The target is the N-acetyltransferase domain of mycothiol acetyltransferase from Salinispora tropica.

Target sequence: VTLRAYRPGADDDAWLALNAKAFADHPEQGQWTAADLQARRDEPWFDAAGFLLAVDPAGQLLGFHWTKIHERPGSARIGEVYVLGVDPTAHGGGLGKALTAAGLAYLRDQRGLDRVMLYVDESNTAAVALYERLGFARWSAHVNYQLG

Starting nanobody, numbered sequentially: QVQLQESGGGLVQPGSSLRLSCAASGFTFRLYNMHWVRQAPGKGPEWVSIINFSGNVTNYATSVKGRFSISRDNPSKTLYLQMNSLRPEDSAVYYCARADDDGGSDYNDLDYYDYRGQGTQVTVSS

A model of the two together, with the target as the first chain:
């Protein structure tokens, strides 16, 4: 398994298929269309280099980590674990952890960020435990976790 | 051009339920996190709840957790707040709010949100 950046256009159909599989039980995330993907690509924060894909030797996408950087005037920059998904057939091999680490490394090493946030439902105890092991702490009493 | 319009408020007795709705237009609704914020007369704003763009992450203020439920219907561009077991301290104007979630920690500051509606009044009195 190798990691590489998403290629706008070229990877769209494959990513949409992967996203549908990774989030098949999700009310909305797995239902993204090409138009939805285009709308987020058109946002000022979009950065293809920070949209990481995990690819097997046959070229099949197995997982992804899409990062986001918040750059508001008057506020410090902060990165976000925006969306992360893994093909169900690749679960249990540590790919989710590897993709998380790779995206965090990208934000720190290539974009110079020392703070990263994410949103996670408190009831998702497995995900909360994973992020806490990676050094995330509850940042806001309201909604999110922050590293840094 | 972004518009958010809340409805569903009213005068109810303690223990009652209400469902608030927020109609969104002028932006690609399904791509934005959405919030409910409330403000009682003479008090500062209070964040109530968030739902992320895909609907799979929700969270609530401690004061309403277990009683309120946020949801969204992206095809109809509508945000909802189901409020159960209402108490007099829930009386407030409730605002539907959008933010291009920039990781800011002051969800109680109305200036944090890009847009909010005009609000709908909820009054809980015995």
């Amino acid at each position: 398994v190798t990691l590489r950046a998403y290629r706008p256009g070229a990877d769209d159909d494959a990513w949409l298929a992967l996203n549908a599989k990774a989030f098949a039980d999700h009310p909305e995330q797995g239902q993204w269309t090409a138009a939805d993907l285009q709308a987020r690509r058109d946002e000022p924060w979009f950065d293809a280099a920070g949209f990481l894909l995990a690819v097997d030797p046959a070229g099949q996408l197995l997982g992804f980590h899409w990062t986001k950087i918040h750059e508001r005037p008057g506020s410090a920059r902060i990165g976000e674990v925006y969306v992360l998904g893994v093909d169900p057939t690749a679960h249990g091999g540590g790919l989710g952890k590897a993709l998380t680490a790779a995206g965090l490394a990208y934000l720190r090493d290539q974009r110079g960020l020392d703070r990263v946030m994410l949103y996670v439902d408190e009831s998702n105890t497995a995900a909360v435990a994973l992020y806490e092991r990676l050094g995330f702490a509850r940042w806001s009493a309201h909604v999110n976790y922050q590293l840094g | 051009q972004v518009q958010l319009q809340e409805s569903g408020g009213g005068l109810v007795q303690p223990g009652s339920s209400l469902r608030l709705s927020c109609a969104a237009s002028g932006f690609t609704f399904r791509l934005y996190n959405m919030h409910w914020v409330r403000q009682a007369p003479g008090k500062g704003p209070e964040w109530v709840s968030i739902i992320n763009f895909s609907g799979n992450v929700t969270n609530y203020a401690t004061s309403v957790k277990g009683r309120f439920s946020i949801s969204r219907d992206n095809p109809s561009k509508t945000l909802y707040l189901q409020m159960n077991s209402l108490r007099p301290e829930d009386s407030a104007v409730y605002y539907c709010a959008r933010a291009d979630d920039d990781g800011g920690s002051d969800y109680n500051d109305l200036d944090y949100y890009d847009y909010r509606g005009q609000g709908t009044q909820v009054t809980v009195s015995s």

All structures and binding outcomes here are computed predictions, not measurements.

## Round 1: V57I

Does V57I, in CDR2, undermine what the starting baseline already does well against the target?

Prediction: Yes, it undermines it. The binder's V57 rests against target Y119, V120 and D121, whereas the isoleucine variant cannot be placed reliably. The spot may be too snug for an extra carbon, and valine stays.

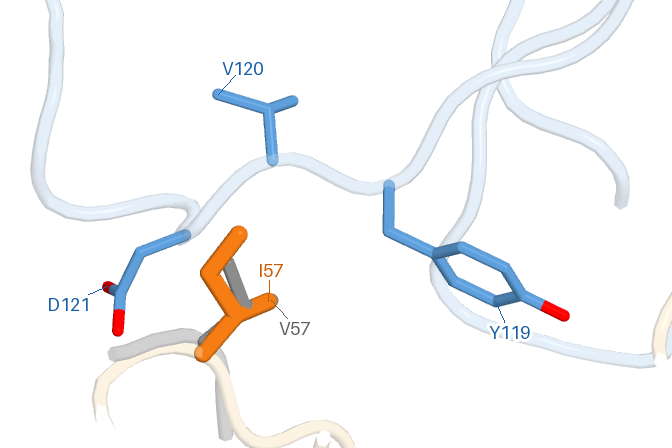
V57I, with the old side chain in gray, the new one in orange, and target Y119, V120 and D121 in blue. Only one of the repeated predictions is pictured each time, with dashes for its possible hydrogen bonds; a bond that most other predictions lack is treated as absent in the text.

## Round 2: S105Y

Is the CDR3 swap S105Y expected to be affinity-enhancing or affinity-reducing?

Prediction: Expected to be reducing. The binder's S105 has no lasting contact with the target, yet tyrosine here leaves the binding pose uncertain. A bulky ring might crowd or reshape the loop. Serine is kept.

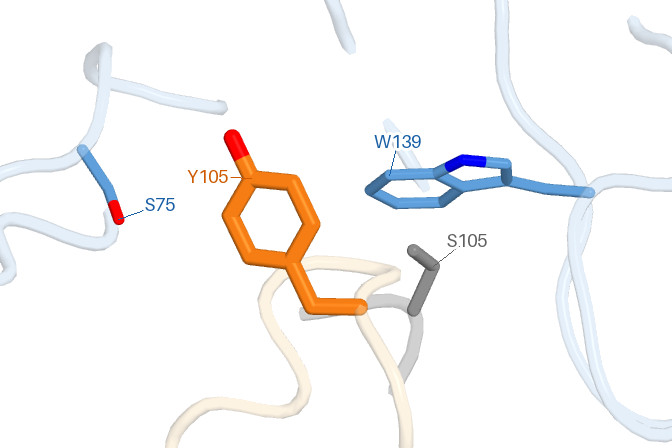
S105Y, shown with target S75 and W139.

## Round 3: G103L

Is G103L, also in CDR3, predicted to improve on the baseline?

Prediction: No, it is roughly equal. Glycine only grazes target H70, I78, M117 and W139, while leucine packs against target H70, R72 and I78. The added packing brings no clear advantage, so glycine remains.

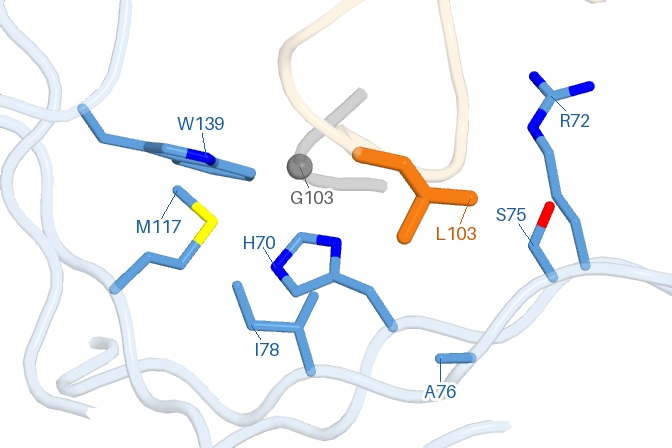
G103L, shown with target H70, R72, I78, M117 and W139.

## Round 4: D102E

Does D102E, in CDR3, undermine the baseline's modelled hold on the target?

Prediction: No, it builds on it, and becomes the new baseline. Glutamate keeps the backbone hydrogen bond to target H70, and adds packing against target H70 and M117 and a hydrogen bond to target H142. The charge is unchanged, so the longer reach probably matters. Elsewhere, binder D106 gains a salt bridge to target R72, while binder N56 loses its hydrogen bond to target H26.

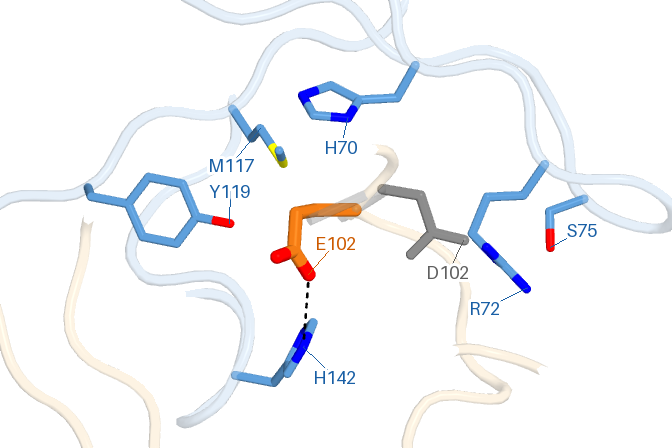
D102E, shown with target H70, R72, M117 and H142.

## Round 5: E102Q

Is E102Q, at the same CDR3 position, expected to raise or lower affinity?

Prediction: Expected to lower it sharply. Glutamate engages target H70, M117 and H142, but glutamine yields no dependable complex. The two are nearly the same size, which suggests that the negative charge matters as well as the length. Glutamate stays.

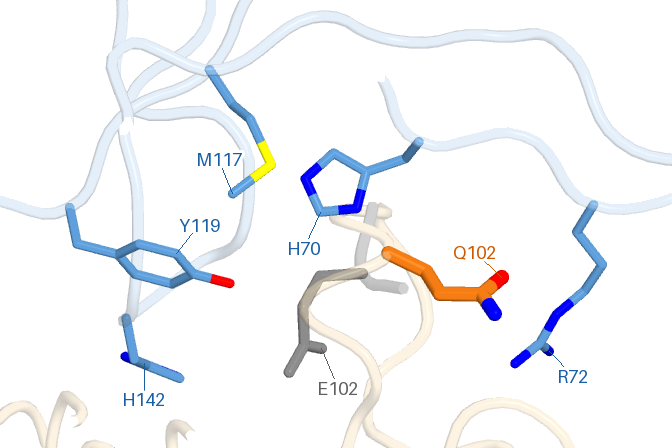
E102Q, shown with target H70, M117 and H142.

## Round 6: F53R

Would you expect the CDR2 swap F53R to be an improvement on the baseline?

Prediction: No, the two are about level. Both side chains lie against target Y82, and arginine adds a hydrogen bond to target Q29. The cost of drawing a charged group out of water may offset that bond. Phenylalanine is retained.

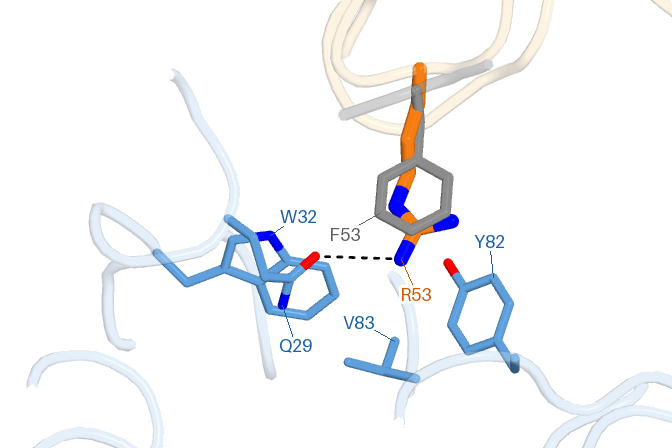
F53R, shown with target Q29 and Y82.

## Round 7: E102S and G104T

Do E102S and G104T, together in CDR3, undermine the baseline's strengths?

Prediction: Yes, severely, and neither is kept. In the baseline, binder E102 contacts target H70, M117 and H142, and binder G104 brushes target R72 and S75. The variant has no convincing pose. Serine lacks glutamate's reach and charge, and threonine may restrict the loop, but their effects cannot be separated.

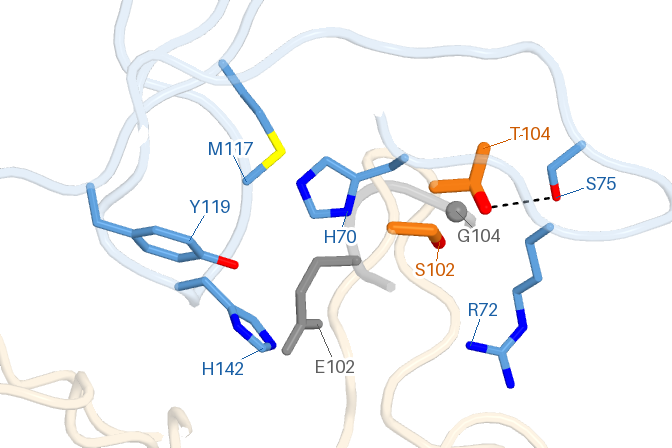
E102S and G104T, shown with target H70, R72, S75, M117 and H142.

## Round 8: N59S

Is N59S, in CDR2, expected to enhance or reduce affinity?

Prediction: Expected to do neither. Asparagine sits against target A141, and serine keeps that contact while adding a hydrogen bond to the same residue's backbone. The new bond may merely replace one to water. The baseline keeps asparagine.

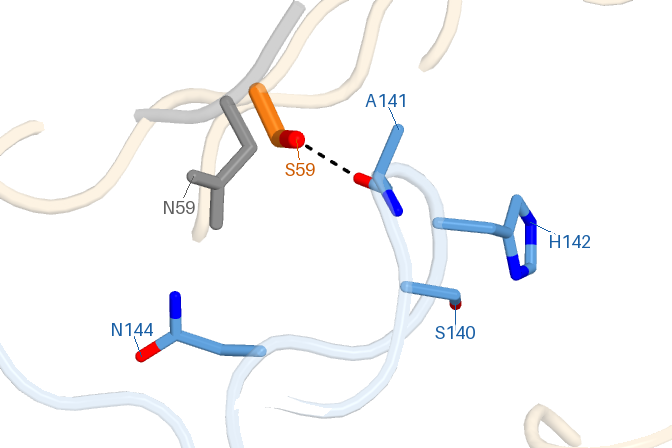
N59S, shown with target S140, A141 and H142.

## Round 9: R30Y and D101E

Is a variant with R30Y in CDR1 and D101E in CDR3 predicted to improve on the baseline?

Prediction: No, it is a large step backward. In the baseline, binder R30 forms a salt bridge with target D36, and binder D101 leans on target R72. No trustworthy pose emerges after the swaps. Tyrosine cannot supply the bridge's positive charge, though the longer acid at 101 could also be responsible. Both are dropped.

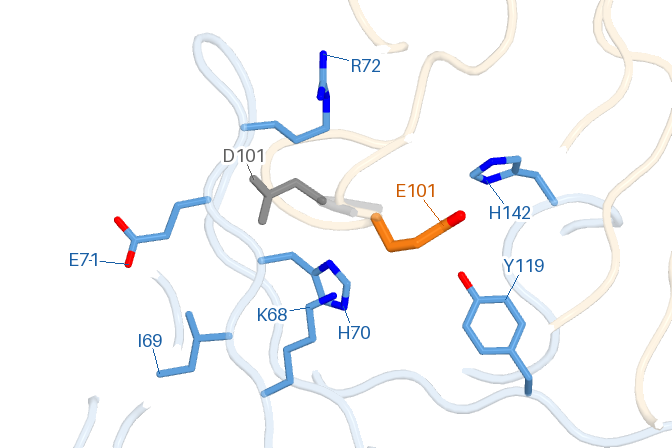
D101E, with the variant laid onto the earlier design's pose, shown with target H70, E71 and R72.

## Round 10: I50V and E102D

Does pairing I50V in CDR2 with E102D in CDR3 undermine the baseline?

Prediction: Yes, it does, and the baseline stands. Binder I50 touches target Y119, and binder E102 reaches target H70, M117 and H142. With both shortened, the complex becomes uncertain. This fits the preference for glutamate in round 4, while valine's own share is unclear.

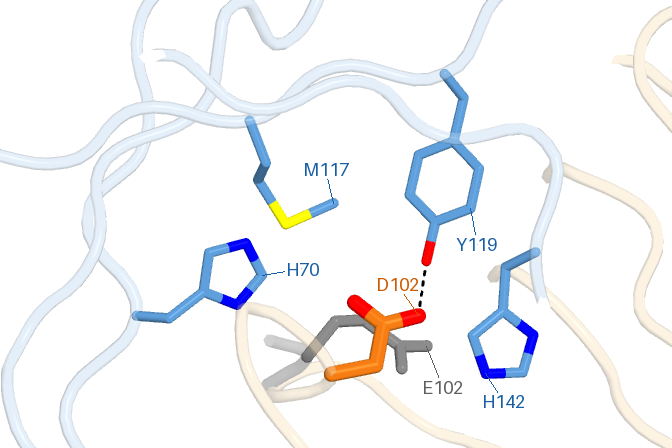
E102D, shown with target H70, M117, Y119 and H142.

## Round 11: Y112R

Is the CDR3 swap Y112R expected to strengthen or weaken binding?

Prediction: Expected to weaken it. Binder Y112 lies against target R72 and makes a backbone hydrogen bond to it. The arginine variant cannot be positioned with confidence, plausibly because it would bring two positive charges together. Tyrosine stays.

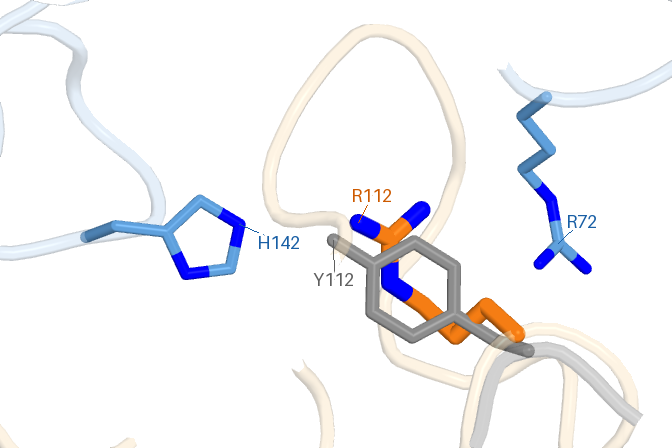
Y112R, shown with target R72 and H142.

## Round 12: N52H

Would you say that N52H, in CDR2, is predicted to be an improvement on the baseline?

Prediction: Yes, a large improvement, and it is carried forward. Asparagine makes no consistent target contact, whereas histidine settles against target Y119. Its ring probably extends the packing that binder I50 and V57 provide around that tyrosine. In CDR3, binder D100 also gains a backbone hydrogen bond to target H70.

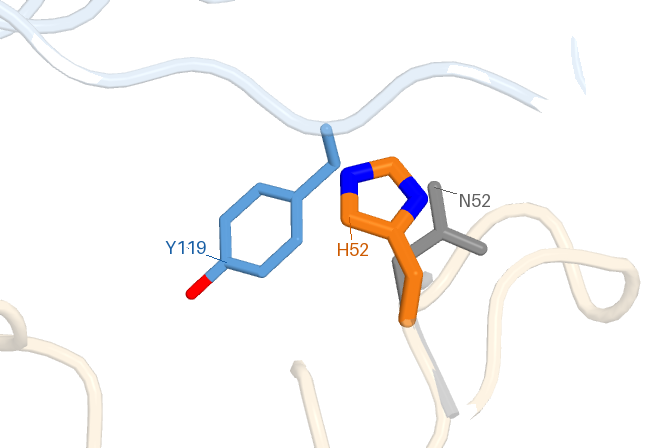
N52H, shown with target Y119.

## Round 13: D100E and D101N

Do the neighboring CDR3 swaps D100E and D101N undermine what the baseline does well?

Prediction: No, they build on it, and both join the baseline. Like the aspartate before it, binder E100 forms salt bridges with target R40 and K68 and hydrogen bonds with target W45 and K68, despite the like charge of target E43 nearby. It adds packing against target W45 but loses the backbone hydrogen bond to target H70.

Binder N101 retains the contact with target R72 and the hydrogen bond to the backbone of target E71, and now also packs against target H70 and E71. Closer packing may explain the gain, but neither swap can be credited alone.

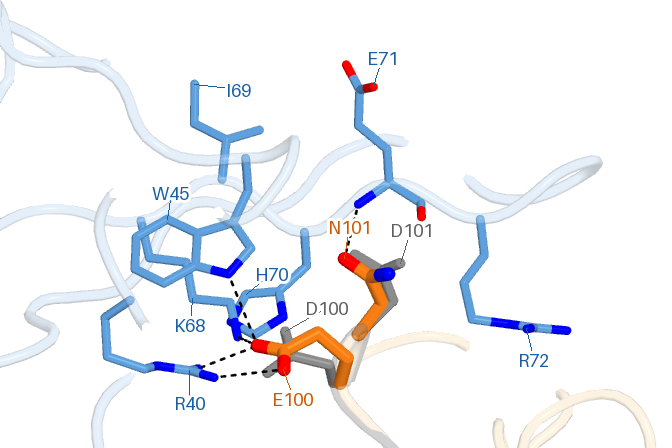
D100E and D101N, shown with target R40, W45, K68, H70, E71 and R72.

## Round 14: S54F and N101D

Are S54F in CDR2 and N101D in CDR3 together expected to be affinity-enhancing or affinity-reducing?

Prediction: Expected to be reducing, so neither is kept. Serine at 54 skims target H26 and E28, while phenylalanine packs against target F23 and Q29. Aspartate at 101 makes the same contacts as asparagine. Meanwhile, binder E102 gains a hydrogen bond to target Y119 but stops packing against target H70 and M117. That loss, or the restored negative charge near target E71, may outweigh the new contacts.

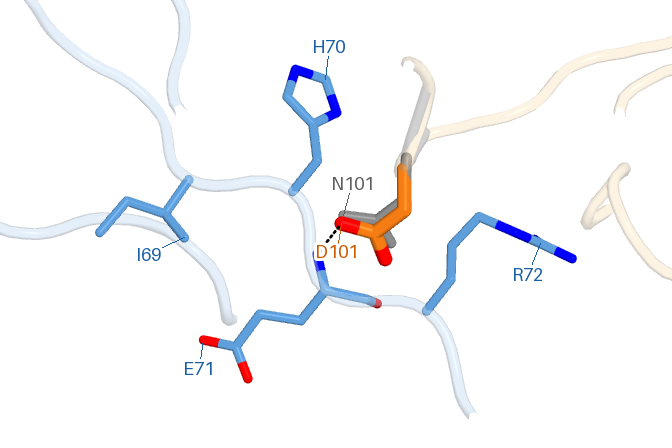
N101D, shown with target H70, E71 and R72.

## Round 15: N101R and Y107F

Is the CDR3 pair N101R and Y107F predicted to improve on the baseline?

Prediction: No, it is a step backward. Arginine keeps the hydrogen bond to the backbone of target E71 and still touches target R72, but loses asparagine's packing against target H70 and E71. Phenylalanine preserves tyrosine's contact with target H142 and adds one with target A141. A poorer fit at 101 is one possible cause, and the missing hydroxyl at 107 is another. Both swaps are set aside.

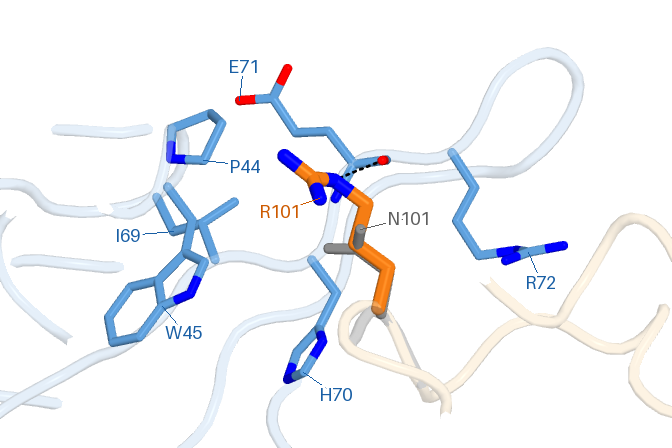
N101R, shown with target H70, E71 and R72.

## Round 16: G103R

Does G103R, in CDR3, undermine the baseline's modelled binding?

Prediction: Yes, it undermines it. Glycine lightly touches a patch including target I78, M117 and W139. Arginine instead lies against target S75 and the like-charged R72. Binder N101 loses its packing against target H70 and E71 and its hydrogen bond to the latter, although binder E102 gains one to target Y119. Since leucine was tolerated on an earlier baseline, repulsion seems a likelier cause than bulk alone. Glycine stays.

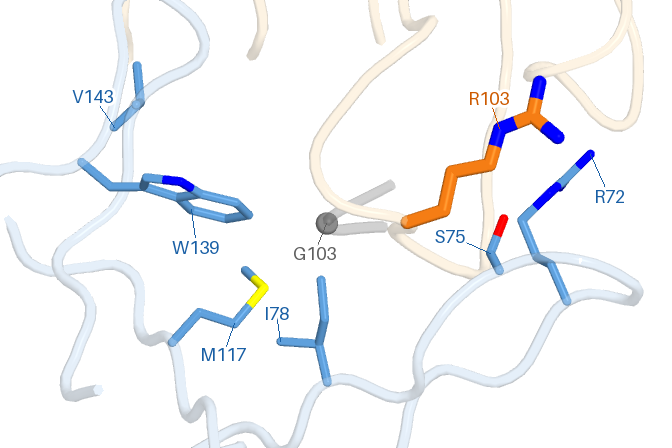
G103R, shown with target R72, S75, I78, M117 and W139.

## Round 17: F53Y

Is F53Y, in CDR2, expected to raise or lower affinity?

Prediction: Expected to do neither. Tyrosine preserves the contact with target Y82 and adds a hydrogen bond to target Q29. As with arginine in round 6, that bond brings no evident benefit, and phenylalanine remains.

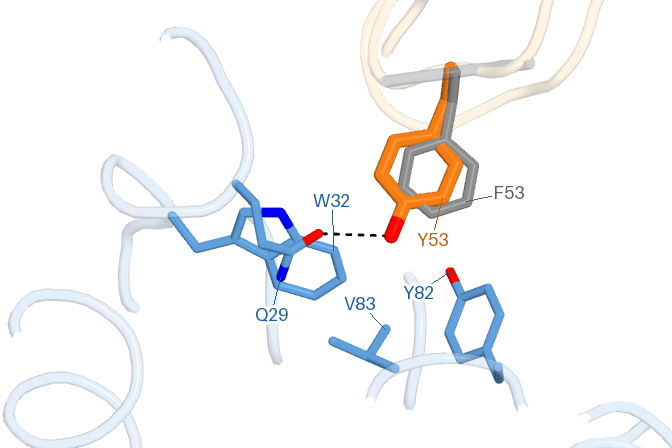
F53Y, shown with target Q29 and Y82.

## What this target wants from a binder

The best design in the series carries N52H, D100E, D101N and D102E. It has a confidently modelled interface and is predicted to bind far better than the starting nanobody.

Its sequence: QVQLQESGGGLVQPGSSLRLSCAASGFTFRLYNMHWVRQAPGKGPEWVSIIHFSGNVTNYATSVKGRFSISRDNPSKTLYLQMNSLRPEDSAVYYCARAENEGGSDYNDLDYYDYRGQGTQVTVSS

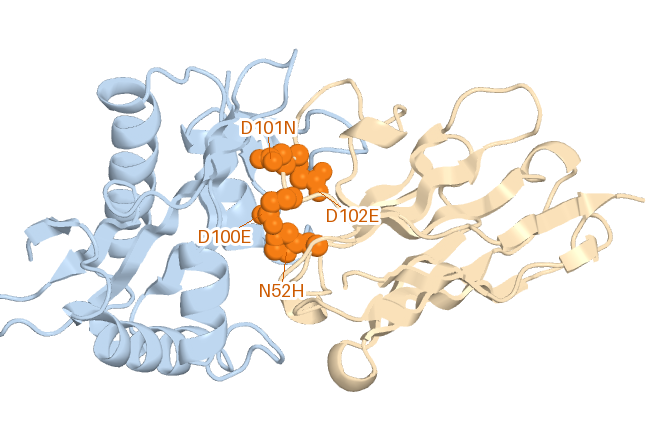
The whole final complex, with the target in pale blue, the binder in pale orange, and side chains that differ from the start as orange spheres.

In CDR3, the predictions favor glutamate at 102, where both length and charge appear to count against target H70, M117 and H142. They also favor binder E100 and N101 as a pair: a long acid bridging target R40 and K68, and a neutral amide lying along target H70 to R72. Binder D106 and Y112 meet target R72 with an opposite charge and an aromatic ring.

In CDR2, they favor close packing around target Y119, from histidine at 52 alongside the hydrophobic I50 and V57. Binder position 53 is more tolerant, with phenylalanine, tyrosine or arginine covering target Y82. In CDR1, the favored design keeps a positive R30 facing target D36, a hydrophobic L31 against target W32, and Y32 hydrogen-bonded to target R40 and E43.

The predictions argue against shortening or neutralizing binder E102, placing arginine near target R72 at binder positions 103 or 112, and adding bulk through V57I or S105Y. Extra hydrogen bonds from binder positions 53 or 59 bring no predicted gain on their own.